# Fitting a nanobody to a RelE/StbE toxin

The site on the RelE/StbE replicon stabilization toxin posed a mixed chemical problem. Its strands, helices and loops placed hydrophobic side chains beside backbone groups and charged residues, so a binder had to cover greasy surface without leaving polar atoms short of partners.

Target sequence: MIWIIVTKDEFERQFRDLTRKDKPLAERLAKAILKLEDNPYLGKPLSYDLSGLWSLRVGKYRIIYEINENEKKVILRAVSHRKKSY

Starting nanobody (VHH) sequence: EVQLVESGGGLVQPGGSLTLSCAASGFTFSSYTMAWYRQAPGKKRELVAGVSSGGRTQYMDSVKGRFTISRDNAKNSVYLQMNSLRAEDTAVYYCAARLFHTLGYTDEYWGQGTLVTVSS

Backbone model:
């Protein structure tokens, strides 16, 4: 199944800030994100399900995303160190 | 300038066929996932069919066996062959192109849409 990864501006900024001087981190994050193309349910829904947000843990980092079933999209909202992420 | 231009929409009777075309320019077409979406009045936009850069295809359940997506990288074009059309296929059909870059962003482009009406 093909899920289409879409990025929001805040995610793009956070990704760039985290990875600007850390190419191995960029590769680890991108590899984890690409697994969501096959299965976006690899992450966990956030405790307050009313938000519709999901979280994928990648080492010390967390990716926050939405799943749009109708459009088959995975919408990446944020990425940050787990202590600082939403 | 990026352009996606849909064509081939129109009025057709139930059981009929149409071929939609989408001509792309302004980007490296062969690298992008191409898709057809549709939106009927009062409904959410939904994925109809998709084809990856590697040629893998996907269809929504209600169109499997009736619709075929294909791409021609030499012509920068994607097609949707629609057979055995039903009234519920009536919608505006949109061509879309997407690529997730490993630098952490997605390029996303949309066409303006072509209307398909299935009515007796």
């Amino acid at each position: 199944m093909i899920w289409i990864i879409v990025t929001k501006d805040e995610f793009e900024r956070q990704f760039r800030d985290l990875t600007r001087k850390d190419k191995p981190l960029a590769e680890r994050l991108a590899k984890a994100i690409l697994k969501l193309e096959d299965n976006p349910y690899l992450g966990k829904p956030l405790s307050y399900d009313l938000s519709g947000l999901w979280s994928l843990r990648v080492g010390k980092y967390r990716i926050i995303y939405e799943i749009n079933e109708n459009e088959k999209k995975v919408i990446l909202r944020a990425v940050s160190h787990r202590k600082k992420s939403y | 300038e990026v352009q996606l231009v849909e064509s081939g929409g129109g009025l057709v009777q139930p059981g009929g066929s149409l071929t939609l075309s989408c001509a792309a320019s302004g980007f490296t077409f062969s690298s992008y996932t191409m898709a057809w979406y549709r939106q009927a009045p009062g409904k959410k936009r939904e994925l109809v069919a998709g084809v990856s850069s590697g040629g893998r295809t996907q269809y929504m359940d209600s169109v499997k066996g009736r619709f075929t997506i294909s791409r021609d990288n030499a012509k920068n074009s994607v097609y949707l062959q629609m057979n055995s059309l039903r009234a519920e296929d009536t919608a505006v059909y949109y061509c879309a192109a997407r690529l997730f870059h490993t630098l952490g962003y997605t390029d996303e482009y949309w066409g303006q849409g072509t209307l398909v009406t299935v009515s007796s």

All structures and outcomes here were computed, and none was tested experimentally. Residues were numbered sequentially along each chain, without an antibody numbering scheme. Each mutant carried one replacement in the nanobody and was compared with the reference, the best design up to that point.

## 1. Glycine 104 to aspartate

Replacing glycine 104 with aspartate was predicted to be deleterious. Gly104, in the third binding loop (CDR3), had only grazed the target's Thr7, Phe11, Glu12 and Phe15, and the mutant could not be placed reliably on the toxin. A carboxylate may have been both too bulky for the space and unwelcome near Glu12.

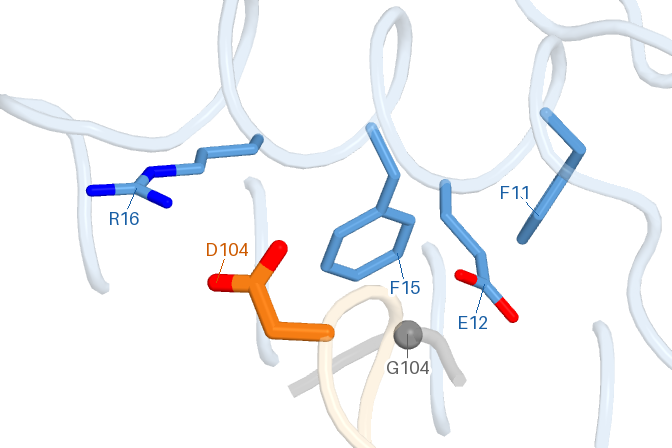
Glycine 104 (gray) to aspartate (orange), laid onto the reference pose, with target Phe11, Glu12, Phe15 and Arg16 in blue. Only one of the repeated predictions is pictured each time, with dashes for its possible hydrogen bonds; only those that persist from model to model count as bonds in the text.

## 2. Phenylalanine 100 to methionine

The phenylalanine 100 to methionine mutant was predicted to bind worse. This CDR3 ring had rested against the target's Ile5, Thr7, Ile33 and Leu34, bridging a strand and a helix. The mutant's binding mode was uncertain, but a flexible chain plausibly filled that largely hydrophobic patch less well than a rigid ring.

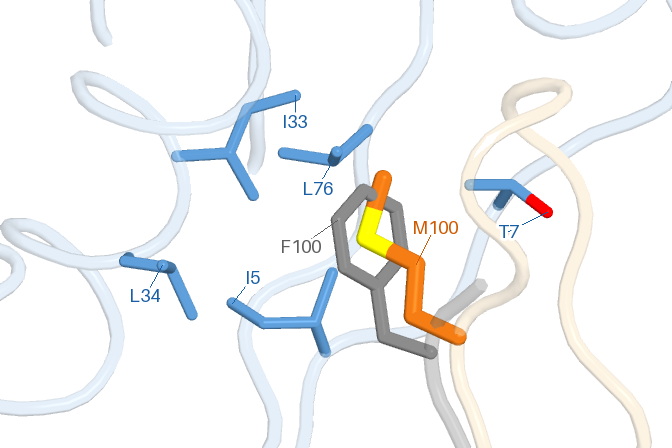
Phenylalanine 100 to methionine, among target Ile5, Thr7, Ile33, Leu34 and Leu76.

## 3. Glycine 104 to methionine

Changing glycine 104 to methionine came out behind in the prediction. Although a greasy side chain might have suited the target's nearby Phe11 and Phe15, no dependable complex emerged. Charge alone therefore seemed unlikely to explain the sensitivity of this position.

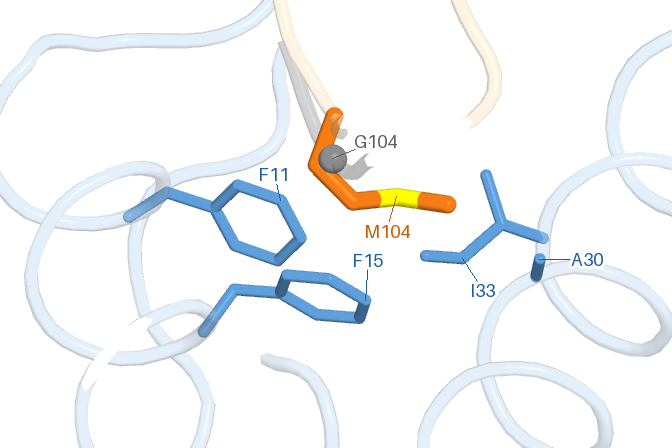
Glycine 104 to methionine, with target Phe11, Phe15, Ala30 and Ile33.

## 4. Phenylalanine 100 to tyrosine

With phenylalanine 100 changed to tyrosine, the nanobody was expected to be a weaker binder. Tyrosine kept the ring that had met the target's Ile5, Ile33 and Leu34, but added a hydroxyl. Burying that group without a partner could have been costly, though the modelled complex was too uncertain to show it.

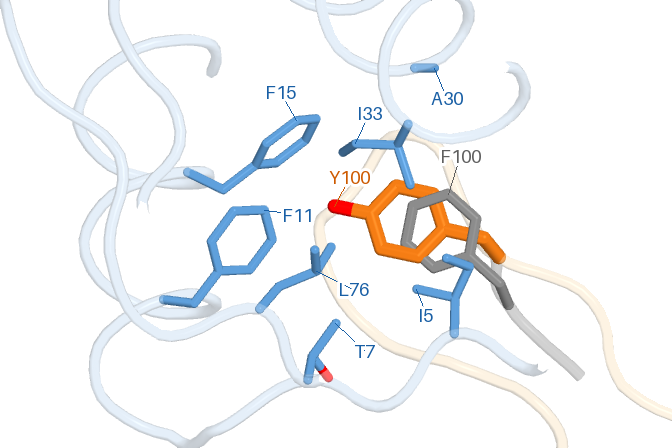
Phenylalanine 100 to tyrosine, with target Ile5, Thr7, Phe11, Phe15 and Ile33.

## 5. Tyrosine 105 to asparagine

The tyrosine 105 to asparagine mutant was predicted to bind worse, leaving the starting design as the reference. Tyr105, in CDR3, had lain against the target's Glu12. The mutant found no convincing position, perhaps because a small amide could not supply the ring's broad surface.

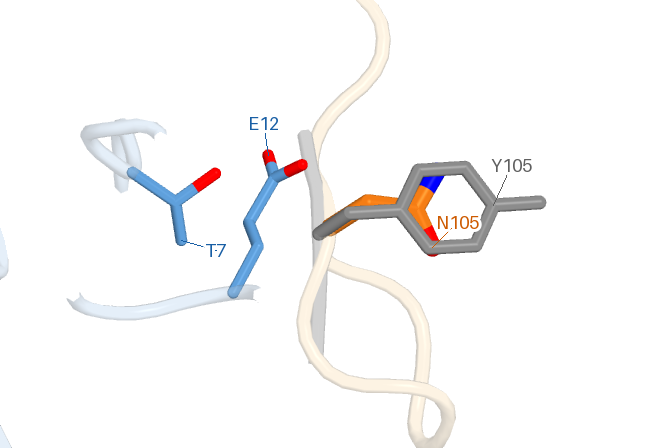
Tyrosine 105 to asparagine, beside target Thr7 and Glu12.

## 6. Threonine 106 to serine

Threonine 106 to serine was predicted to be beneficial and was carried forward. In CDR3, Thr106 had touched the target's Val6, hydrogen-bonded to the backbone of Ile5, and bonded through its own backbone to Thr7. Serine lost the Ile5 bond, kept the other contacts and added hydrogen bonds to both the backbone and side chain of Thr7. Removing the methyl group apparently freed the hydroxyl to turn toward better partners.

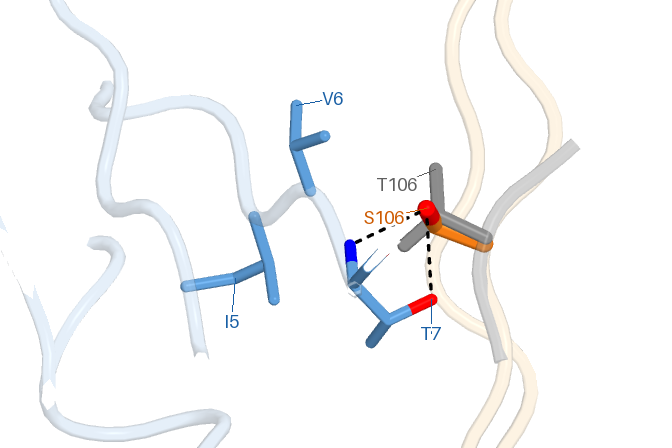
Threonine 106 to serine, alongside target Ile5, Val6 and Thr7.

## 7. Threonine 102 to arginine

The threonine 102 to arginine mutant came out ahead in the prediction and became the reference, with Ser106 retained. Thr102, in CDR3, had leaned on Ala30 in a target helix. Arginine preserved that contact and formed a salt bridge with the target's Glu27. Its hydrocarbon stem and charged tip probably suited this pairing of nonpolar and acidic surface.

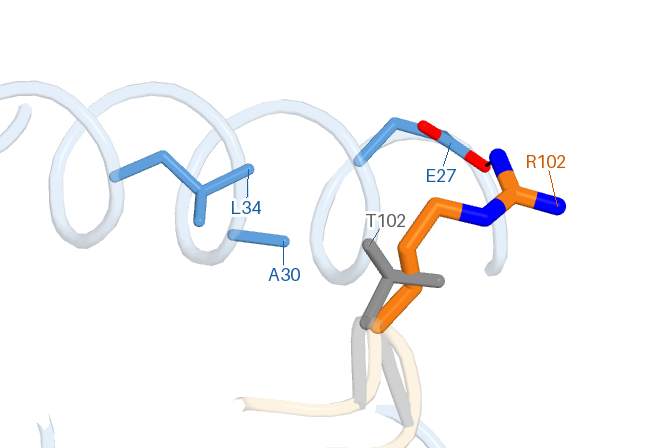
Threonine 102 to arginine, with target Glu27, Ala30 and Leu34.

## 8. Serine 106 to lysine

Changing serine 106 to lysine gave a mutant predicted to bind far worse. Serine had been hydrogen-bonded closely to the target's Thr7, whereas lysine yielded no trustworthy arrangement. The long, charged chain lacked the hydroxyl and probably fitted poorly against the strand.

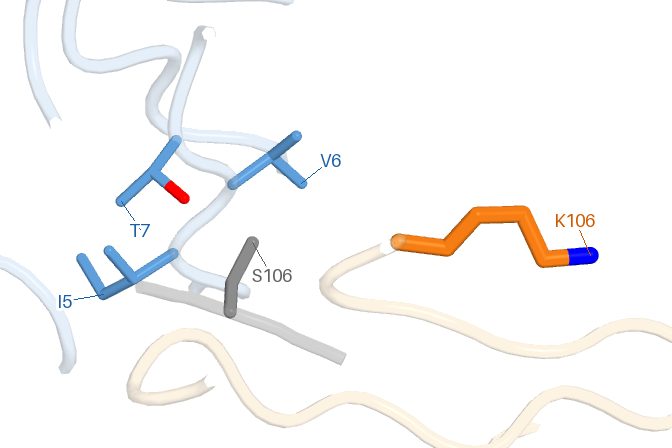
Serine 106 to lysine, laid onto the reference pose beside target Ile5, Val6 and Thr7.

## 9. Arginine 102 to asparagine

Arginine 102 to asparagine was predicted to be strongly deleterious. Short and neutral, asparagine could not reproduce the salt bridge to the target's Glu27 and offered less hydrocarbon to Ala30. Either loss may have mattered, but the mutant's placement was too doubtful to separate them.

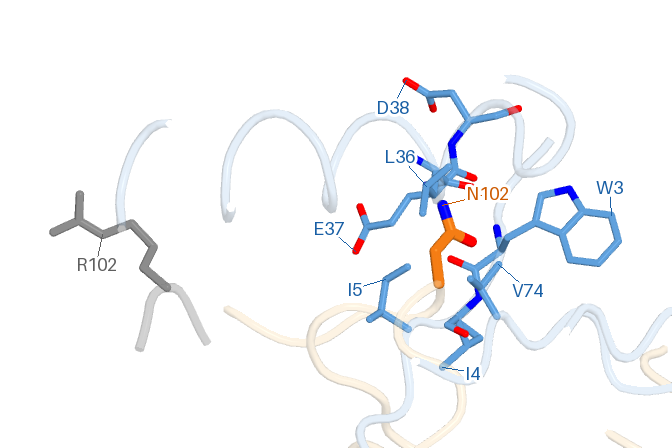
Arginine 102 to asparagine, laid onto the reference pose, with target Trp3, Ile4, Ile5, Glu37 and Asp38.

## 10. Arginine 56 to glycine

The arginine 56 to glycine mutant fell far behind in the prediction. Arg56, in the second binding loop (CDR2), had formed a salt bridge with the target's Asp38, and without it no binding mode was clear. Glycine removed the charge and may also have loosened the loop.

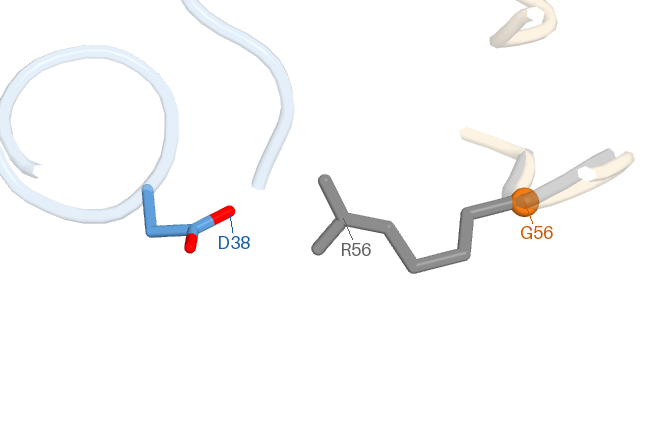
Arginine 56 to glycine, laid onto the reference pose near target Asp38.

## 11. Arginine 102 to tryptophan

A much weaker binder was expected when arginine 102 became tryptophan. The indole settled against the target's Lys23, giving up both the Glu27 salt bridge and the Ala30 contact. Together with the asparagine result, this suggested that neither bulk nor polarity alone could stand in for arginine.

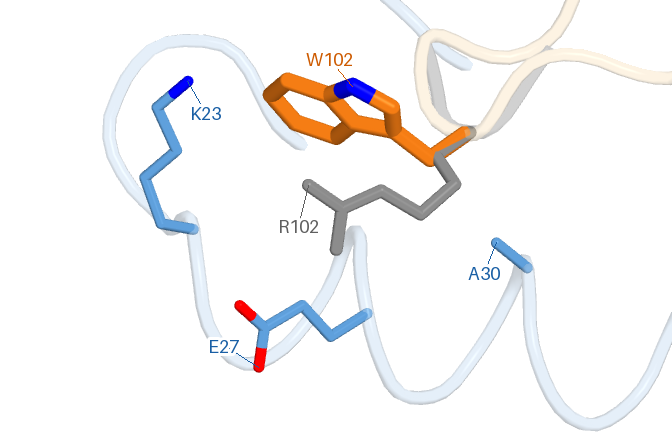
Arginine 102 to tryptophan, with target Lys23, Glu27 and Ala30.

## 12. Phenylalanine 100 to isoleucine

The phenylalanine 100 to isoleucine mutant was predicted to bind far worse. In this reference the ring touched the target's Ala30 as well as Ile5, Thr7, Ile33 and Leu34, while the mutant had no well-defined fit. Isoleucine is hydrophobic but shorter and branched, so shape seemed to matter along with greasiness.

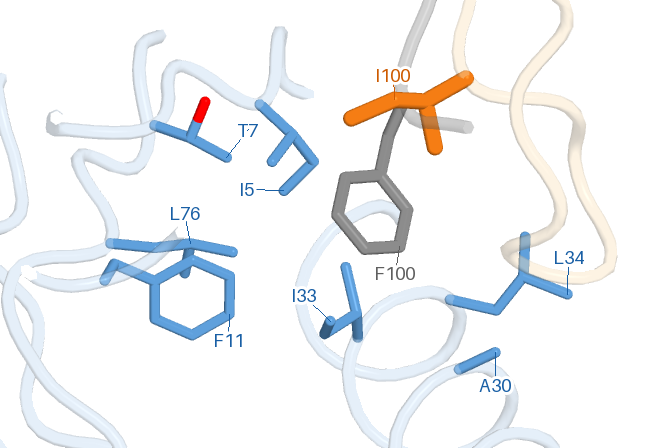
Phenylalanine 100 to isoleucine, among target Ile5, Thr7, Ala30, Ile33 and Leu34.

## 13. Glycine 104 to tryptophan

Glycine 104 to tryptophan came out far behind in the prediction. The largest side chain went where glycine had skimmed the target's Thr7, Phe11, Glu12 and Phe15. Its contacts could not be assigned reliably, but crowding was a plausible cause.

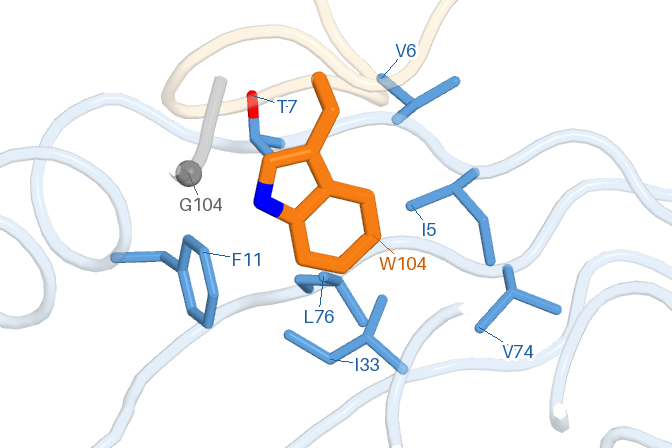
Glycine 104 to tryptophan, laid onto the reference pose, with target Ile5, Val6, Thr7, Phe11 and Ile33.

## 14. Serine 106 to phenylalanine

Replacing serine 106 with phenylalanine was predicted to be highly deleterious. A phenyl ring could not make serine's side-chain hydrogen bonds to the target's Thr7, and no credible complex resulted. Its bulk may also have pushed the two backbones apart.

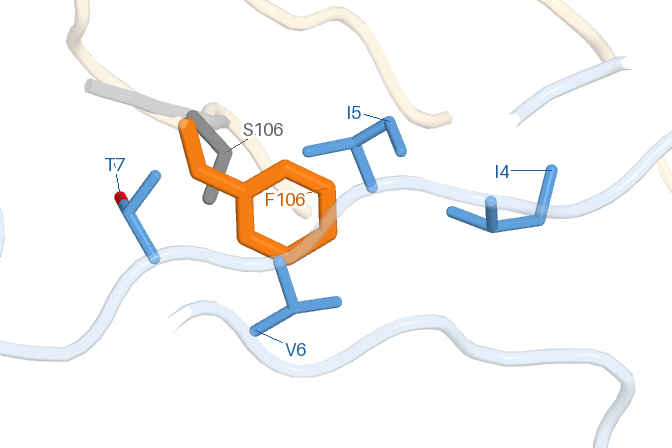
Serine 106 to phenylalanine, laid onto the reference pose along target Ile4 to Thr7.

## 15. Serine 106 to glycine

The serine 106 to glycine mutant was expected to be a far weaker binder. Glycine could hardly have crowded the target's Val6 or Thr7, yet the nanobody's position became uncertain. This pointed to a need for the hydroxyl itself, although added backbone flexibility could have contributed.

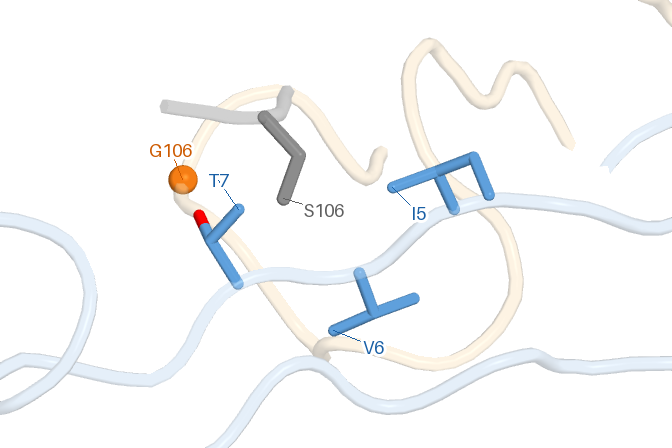
Serine 106 to glycine, laid onto the reference pose beside target Ile5, Val6 and Thr7.

## 16. Glycine 104 to valine

With glycine 104 changed to valine, the nanobody was predicted to bind much worse. Glycine's light touch on the target's Phe11, Glu12 and Phe15 gave way to an unresolved interface. Acidic, flexible, aromatic and branched side chains had all fared poorly, suggesting either too little room or a backbone conformation that favored glycine.

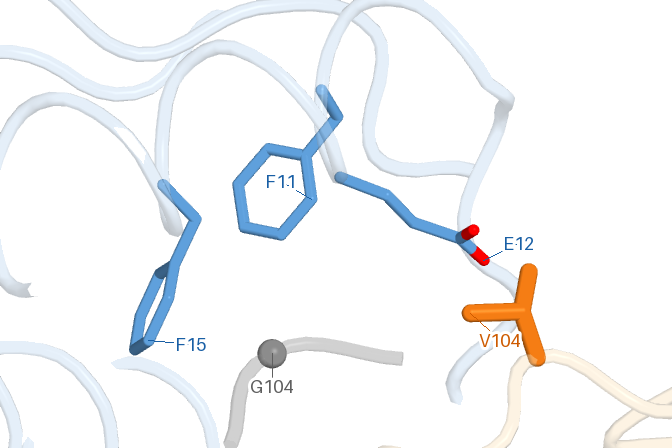
Glycine 104 to valine, laid onto the reference pose near target Phe11, Glu12 and Phe15.

## 17. Arginine 98 to phenylalanine

The arginine 98 to phenylalanine mutant was predicted to bind far better and became the reference. Arg98, in CDR3, had touched the target's Ile4 while holding its positive charge close to Lys73. Phenylalanine kept the Ile4 contact and also lay against Val6 and Lys73. The gain probably combined relief from repulsion with wider nonpolar contact, since much of a lysine side chain is hydrocarbon.

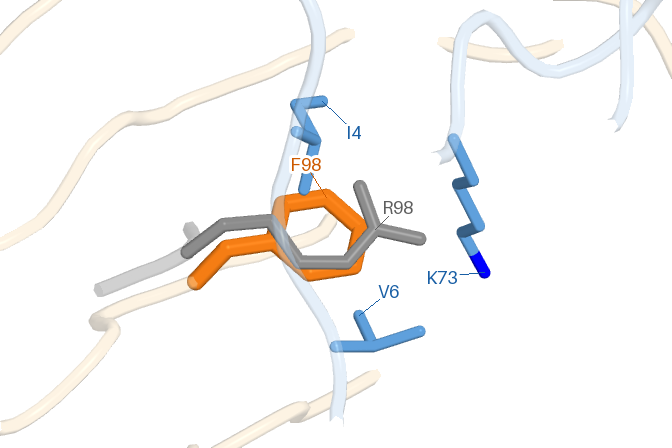
Arginine 98 to phenylalanine, with target Ile4, Val6 and Lys73.

## 18. Leucine 103 to histidine

Leucine 103 to histidine was predicted to be roughly neutral, and leucine stayed. Both side chains at this CDR3 position merely brushed the target's Phe15, which may explain why their different chemistry mattered so little.

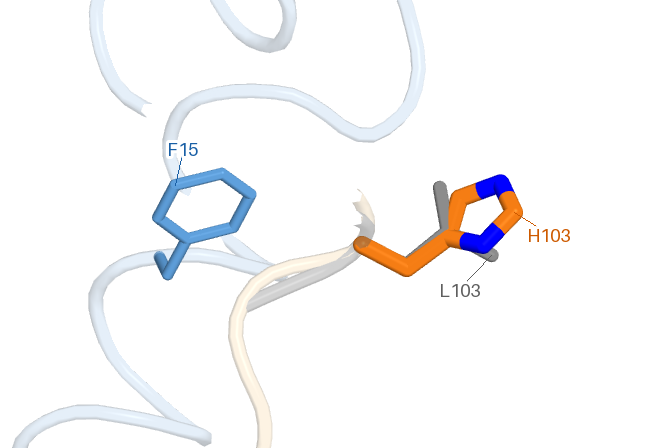
Leucine 103 to histidine, near target Phe15.

## What the target asked of a binder

The best design combined threonine 106 to serine, threonine 102 to arginine and arginine 98 to phenylalanine. It was predicted to bind far better than the start, with a confidently modelled interface.

Final sequence: EVQLVESGGGLVQPGGSLTLSCAASGFTFSSYTMAWYRQAPGKKRELVAGVSSGGRTQYMDSVKGRFTISRDNAKNSVYLQMNSLRAEDTAVYYCAAFLFHRLGYSDEYWGQGTLVTVSS

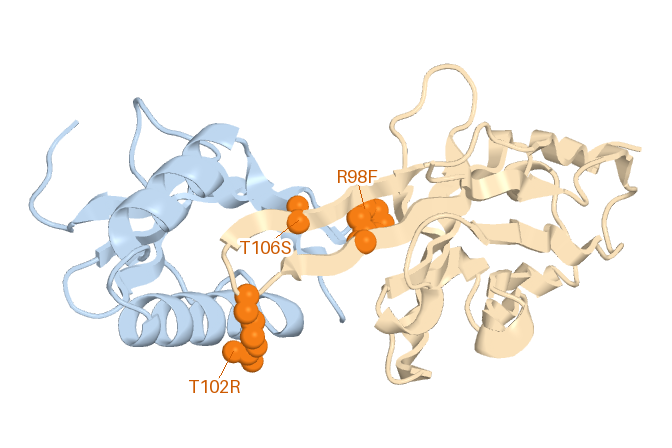
The whole final complex, with the target in pale blue, the nanobody in pale orange and its Phe98, Arg102 and Ser106 side chains as orange spheres.

The predictions favored a CDR3 built around two phenylalanines: Phe98 over the target's Ile4, Val6 and Lys73, and Phe100 between the Ile5 strand and the Ile33 helix. They also favored a small hydroxyl at binder position 106 for hydrogen bonding to the target's Thr7, glycine at 104 and tyrosine over asparagine at 105. Arginine was preferred at 56, opposite the target's Asp38, and at 102. In the final model, however, Arg102 retained only its Ala30 contact, so the Glu27 salt bridge remained a tentative explanation.

Around this core, the nanobody's framework residues Tyr37, Arg45 and Leu47 held the target's Asn70 to Lys72 segment. Binder Gln58 hydrogen-bonded to the backbone of target Ile2, and binder Glu108 paired with target Lys73. None of these positions was varied.

The predictions argued against adding a side chain at 104, altering the ring at 100, losing the hydroxyl at 106, giving up the arginine at 56 or 102, or keeping a positive charge at 98 beside the target's Lys73.